Engineer: The starting design is an 81-residue minibinder against NADPH-dependent 7-cyano-7-deazaguanine reductase from Chlorobium luteolum.

Target: MKQEILEVFDNTYPDRDYTIEIVNPEFTSVCPKTGLPDFGTITVSYIPDKTCIELKSLKYYFLEFRNAGIFYENVTNRILDDLVAVSSPRSMTVRTEWKARGGITETVTVSHNASA

Starting design: GKGLTPAERADLERELREDQEALVSLQRELPDLHEYYEYLRKRGREGDEEIMARVAAAIRTTKEQMVILARRIAALKRALQ

This is the structural model for those sequences.
């Protein structure tokens, strides 16, 4: 599946919490109702534990959604689940911003915190 | 444009801008999809064939949507004439 392309590398500073913020301003999926492209900005913010997400693989991961007919809410949750599964972060927030046609815009935010 | 109310004209103009921006976005994305396809081809990992098929389909979909958008843009320009 889409997450199979994701790669991680070792976090060499595991003894402190620091936040990594990744922004993809050119995310594209397919509107399930119209079949036309939906365009979004994806922001991933996370505190790494043992591993960090490798950025080139993440770019390719996002490109696999090009044909995904998926609602904004579902794609946001899917991205969180996939990134958490591969990187096991201390915390992660995925925020998506969408230019819906007809003047309505939508932002979806979903978060994960590792159990203490 | 003859017979359009101001509100109808504004709606069509917004639609035209949205379609033009979408076309530009797809034009930017297409090279990235080709790069990903070539990365998979060169890497040659067993099992990548399914991923490559999905990326090839994504390239086809992107090109088809660009054709649809180009047609929509032309029709909107005629309506606003």
């Amino acid at each position: 599946m889409k997450q199979e392309i994701l790669e991680v590398f070792d976090n060499t500073y595991p003894d402190r919490d620091y936040t990594i913020e990744i922004v993809n301003p050119e995310f594209t999926s397919v509107c399930p109702k119209t079949g036309l492209p939906d365009f979004g900005t994806i922001t991933v913010s996370y505190i790494p534990d043992k591993t960090c997400i490798e950025l080139k693989s993440l770019k390719y991961y996002f490109l696999e959604f090009r044909n995904a007919g998926i609602f904004y809410e579902n794609v946001t949750n899917r991205i969180l689940d996939d990134l958490v599964a591969v990187s096991s972060p201390r915390s992660m927030t995925v925020r998506t911003e969408w230019k819906a046609r007809g003047g309505i815009t939508e932002t979806v935010t979903v978060s994960h915190n590792a159990s203490a | 444009g003859k017979g359009l109310t101001p509100a109808e004209r504004a709606d069509l103009e917004r639609e035209l801008r949205e379609d033009q921006e979408a076309l530009v976005s797809l034009q930017r994305e297409l090279p990235d999809l080709h790069e990903y396809y070539e990365y998979l081809r060169k890497r040659g990992r067993e099992g990548d064939e399914e991923i490559m098929a999905r990326v090839a389909a994504a390239i086809r979909t992107t090109k088809e949507q660009m054709v649809i958008l180009a047609r929509r843009i032309a029709a909107l320009k005629r309506a606003l004439q």

How does the binder sit?

Analyst: The structures and binding changes here are all computed, not measured. Two binder helices meet the target. On the first, E18 and D19 pair with target R101, A22, S25 and L26 cover target F39, and Y36 nestles among target I5, Y60, L63 and E64. On the second, R54 pairs with target E4 and E64, while T61, T62 and Q65 hydrogen-bond around target R66 and N67.

Engineer: The first step is S25I, in the binder's first helix. What happens?

Analyst: Predicted affinity is about the same. Isoleucine keeps serine's contact with target F39 and reaches target E26, but neighbouring binder L26 loses target P37 and F39, so the changes may cancel. The start remains the running best.

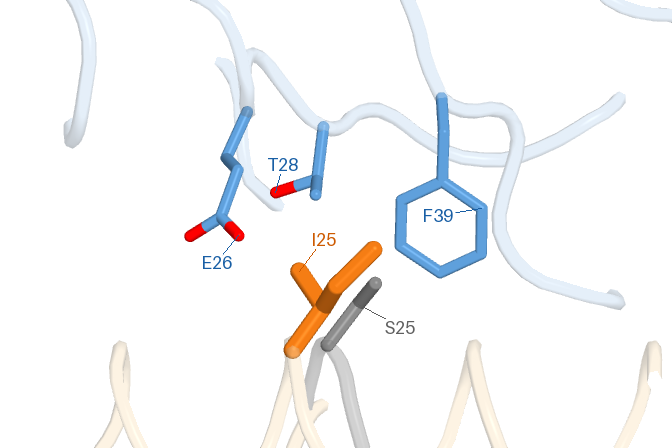
S25I, with the old side chain in gray, the new one in orange, and target E26, T28 and F39 in blue. Each close-up shows one of several predicted models, with close polar atoms joined by dashes; the text counts only contacts that most of the models share.

Engineer: What about A10E with R72E?

Analyst: The pair is predicted to be harmless but no help, and is not kept. Binder position 10 has no steady target contact either way. In the second helix, R72E removes a positive charge near target R101, but the glutamate finds no lasting partner.

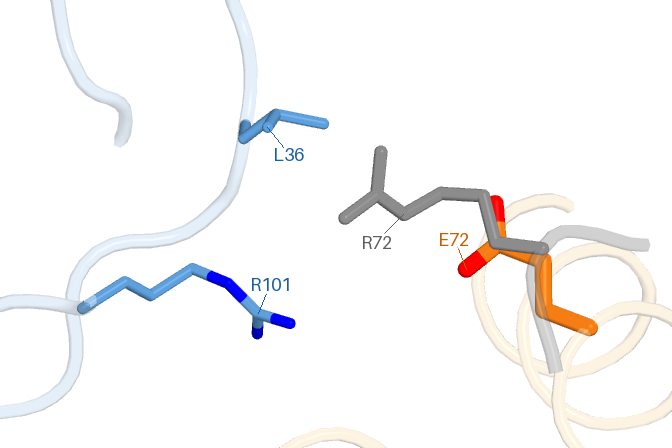
R72E, shown with target L36 and R101.

Engineer: And E29L with D32H, both in the first helix?

Analyst: The modelled interface improves slightly, making this the running best. Leucine rests against target T28, giving up glutamate's hydrogen bond there and its salt bridge to target R66. Histidine replaces aspartate's salt bridge to target K59 with a hydrogen bond and removes a negative charge near target E26. Relief of that repulsion may help, though this step cannot separate the mutations.

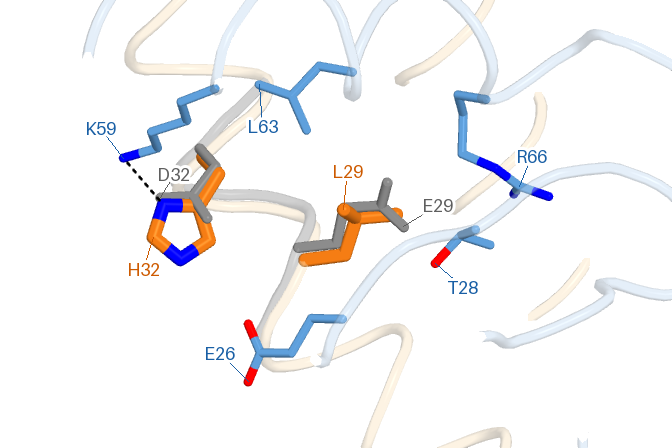
D32H and E29L, shown with target E26, T28, K59, L63 and R66.

Engineer: What does H32W do to that design?

Analyst: It makes no real predicted difference, so histidine stays. Tryptophan still lies against target K59 and L63 but loses the hydrogen bond to K59. The larger ring apparently offers no net advantage.

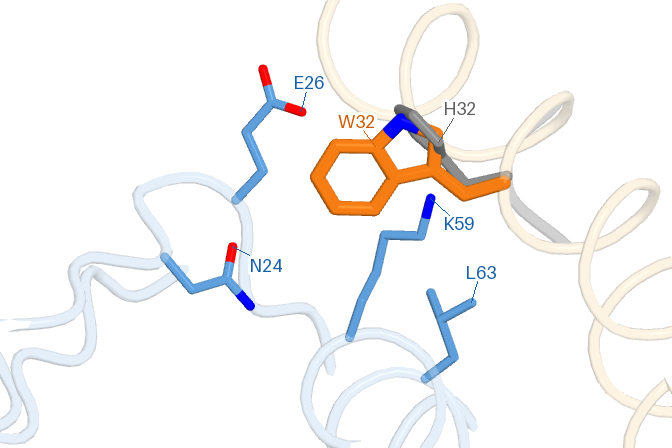
H32W, shown with target N24, E26, K59 and L63.

Engineer: How does I51R fare, in the second helix?

Analyst: It is predicted to stabilize the complex and joins the running best. Isoleucine only grazes target E4 and E64, whereas arginine forms a salt bridge with E4. A long, positive side chain plausibly suits this acidic patch better than a hydrocarbon does.

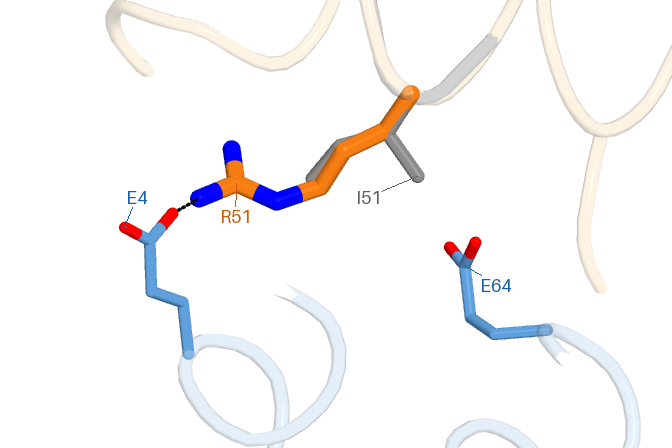
I51R, shown with target E4 and E64.

Engineer: Next, S25M with Q65D?

Analyst: The modelled interface holds level, and neither is carried forward from this step. Methionine keeps target F39 and adds target E26. Aspartate trades glutamine's hydrogen bonds to target R66 and the G35 backbone, and its contact with P37, for a salt bridge to R66. Binder E18 meanwhile loses its salt bridge to target R101, perhaps offsetting the additions.

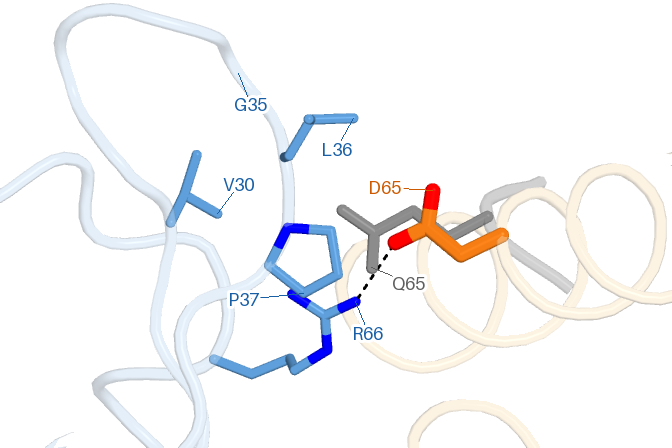
Q65D, shown with target V30, G35, L36, P37 and R66.

Engineer: What about Y39V with A57T?

Analyst: That is a large predicted loss, so both are dropped. Valine still touches target Y60, but a small branched side chain probably covers it less well than a ring. Threonine only brushes target N67, where alanine made a backbone hydrogen bond. Binder L29 and H32 also lose their contacts with target T28 and L63, respectively. Either mutation could be responsible.

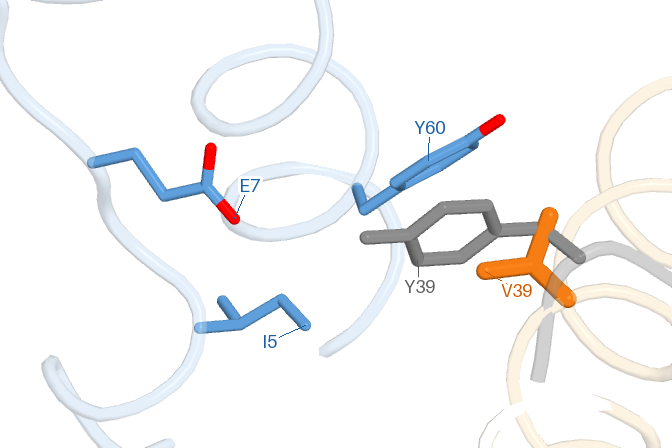
Y39V, shown with target I5, E7 and Y60.

Engineer: Suppose Y39F, R41K and Q65D come together.

Analyst: Predicted affinity is slightly higher, and all three enter the running best. Phenylalanine keeps the ring against target Y60, suggesting the tyrosine hydroxyl is dispensable. Binder position 41 has no steady target contact before or after. D65 again exchanges hydrogen bonds for a salt bridge to target R66. The contacts don't reveal which mutation tips the balance.

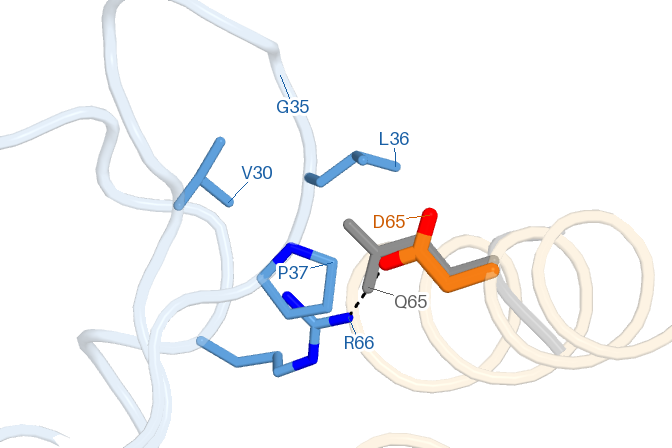
Q65D, with target V30, G35, L36, P37 and R66 drawn.

Engineer: And E64R with L69F, on the binder's second helix?

Analyst: Together they are predicted to be helpful, and this becomes the running best. Neither old residue has a steady target contact. Now the phenylalanine lies against target P37, while the arginine skims target G35. Aromatic rings often sit well on proline, so F69 is a plausible contributor, but its effect is not isolated.

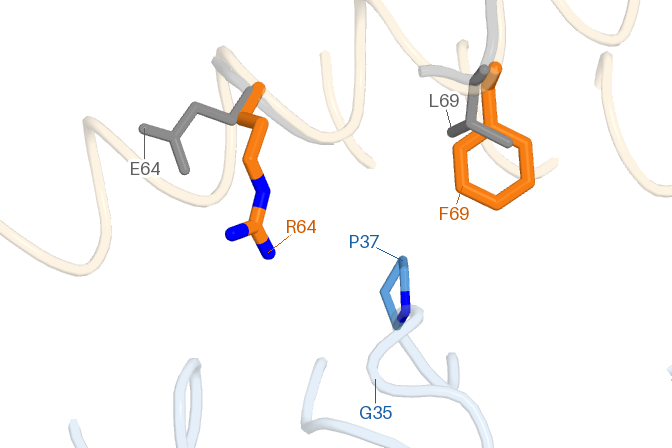
L69F and E64R, shown with target G35 and P37.

Engineer: Back on the first helix, what does Y36R do?

Analyst: The modelled interface deteriorates, so tyrosine stays. It contacts target I5, Y60, L63 and E64 and hydrogen-bonds to E64, whereas arginine retains only Y60. Despite its charge, arginine forms no salt bridge with target E64, so little seems to compensate for the lost packing.

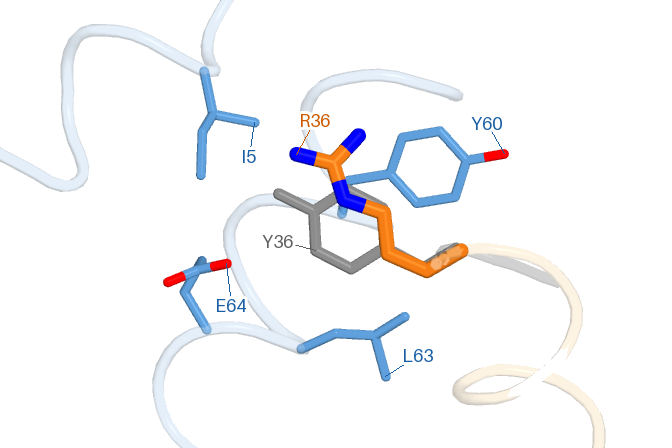
Y36R, shown with target I5, Y60, L63 and E64.

Engineer: How about L40R with R72M?

Analyst: A slight predicted loss follows, and the running best stands. Arginine at binder position 40 is as marginal a neighbour of target I5 as leucine was, and methionine loses R72's faint contact with target L36. Binder Y36 also slips off target I5, which may account for the small cost.

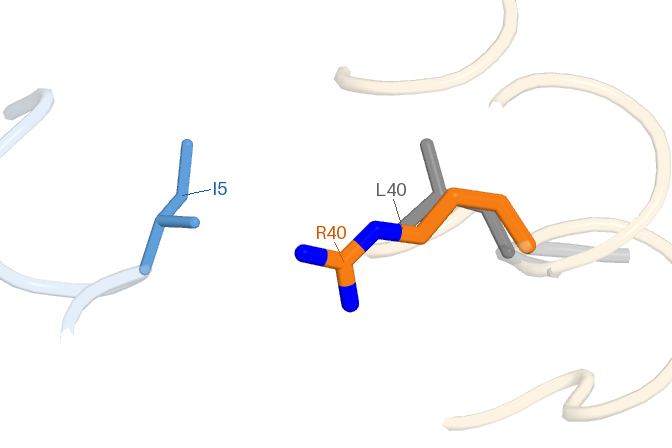
L40R, shown with target I5.

Engineer: What happens with H32D, F39Y and T61S?

Analyst: Predicted affinity hardly moves, and none is kept. Aspartate swaps histidine's hydrogen bonds to target E26 and K59 for a salt bridge with K59. Tyrosine still meets target Y60, and serine keeps threonine's hydrogen bond to target N67, though not its packing. These look like workable alternatives, which cautions against crediting histidine alone for the earlier predicted gain.

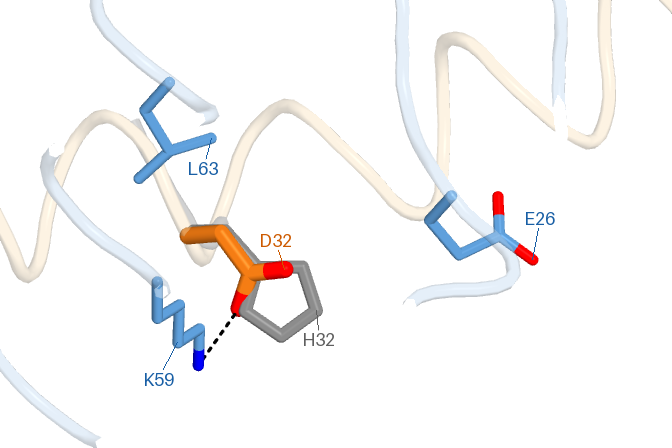
H32D, shown with target E26, K59 and L63.

Engineer: And S25V, R43F and T62Q?

Analyst: They are predicted to destabilize the complex greatly, and are discarded. Valine keeps target F39 and adds E26, phenylalanine loses arginine's glancing contacts with target I5 and E7, and glutamine keeps the hydrogen bond to target R66 while adding packing. Binder E18 loses its hydrogen bonds to the target backbone at G102 and G103, and binder L29 leaves target T28, although binder E15, E18 and D19 gain salt bridges to target R101. The lost backbone bonds may matter, but the contacts don't clearly explain so large a drop.

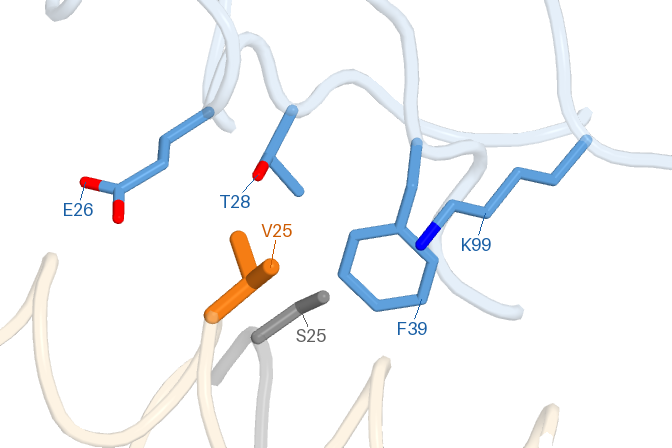
S25V, shown with target E26, T28, F39 and K99.

Engineer: What about F39V, R54K and T61W in the binder?

Analyst: The combination is predicted to be harmful and is not carried forward. Valine still touches target Y60, but lysine loses arginine's salt bridge to target E64, and tryptophan leans on target N67 without threonine's hydrogen bond. Binder Y36 also loses target I5, and new contacts from binder R51 apparently don't compensate. No single mutation can be blamed.

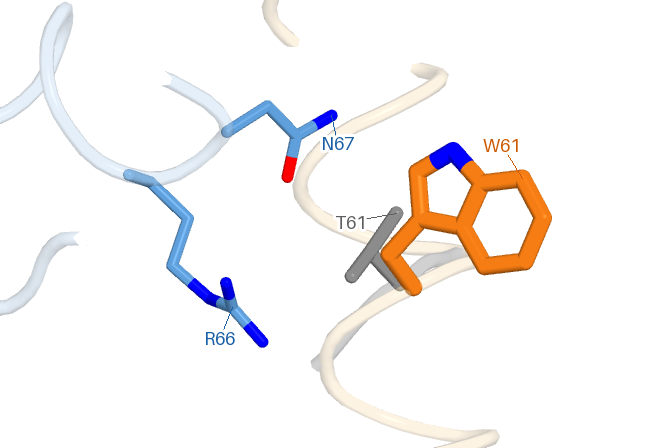
T61W, shown with target R66 and N67.

Engineer: And Y36K with T61S?

Analyst: The pair is predicted to be harmless, with no gain, so the running best is unchanged. Lysine loses tyrosine's contact with target I5 but keeps Y60 and L63, hydrogen-bonds to the Y60 backbone and forms a salt bridge with target E64. That may be why it is tolerated where arginine is not. Serine again preserves the hydrogen bond to target N67.

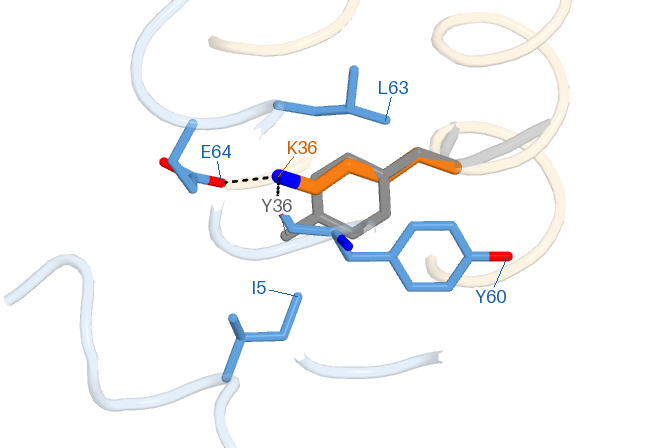
Y36K, shown with target I5, Y60, L63 and E64.

Engineer: Which design is best overall?

Analyst: The one carrying E29L, D32H, Y39F, R41K, I51R, E64R, Q65D and L69F. It represents a large predicted gain over the start, and its interface is modelled with confidence.

Final design: GKGLTPAERADLERELREDQEALVSLQRLLPHLHEYYEFLKKRGREGDEERMARVAAAIRTTKRDMVIFARRIAALKRALQ

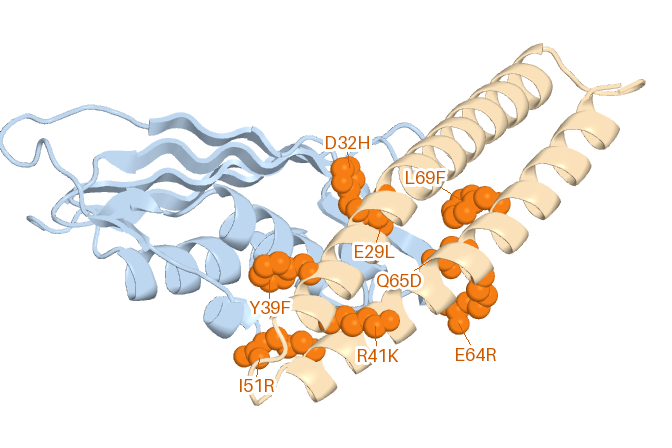
The final complex, with the target in pale blue, the binder in pale orange, and side chains that differ from the start as orange spheres.

Engineer: So what does this target want from a binder?

Analyst: On the binder's first helix, the predictions favor a residue at 36 that spans target Y60 and L63 and bonds to target E64, as tyrosine and lysine do. They favor an aromatic ring at 39 against target Y60, and accept histidine or aspartate at 32 beside target K59. In the best design, binder A22, S25 and L26 cover target F39, L29 meets target T28 and R66, and E18 holds the target backbone at G102 and G103.

On the second helix, they favor complementary charges: arginines at 51 and 54 facing target E4 and E64, with R51 the only predicted gain isolated to one mutation. Binder D65 pairs with target R66, though its own benefit is uncertain. A small hydroxyl side chain at 61 suits target N67, and phenylalanine at 69 on target P37 is favored alongside binder R64.

The predictions argue against arginine at binder position 36 and, less certainly because the mutations come in groups, against valine at 39 or giving up the bonds to target E64, N67, G102 and G103. Extra salt bridges alone do not guarantee higher predicted affinity.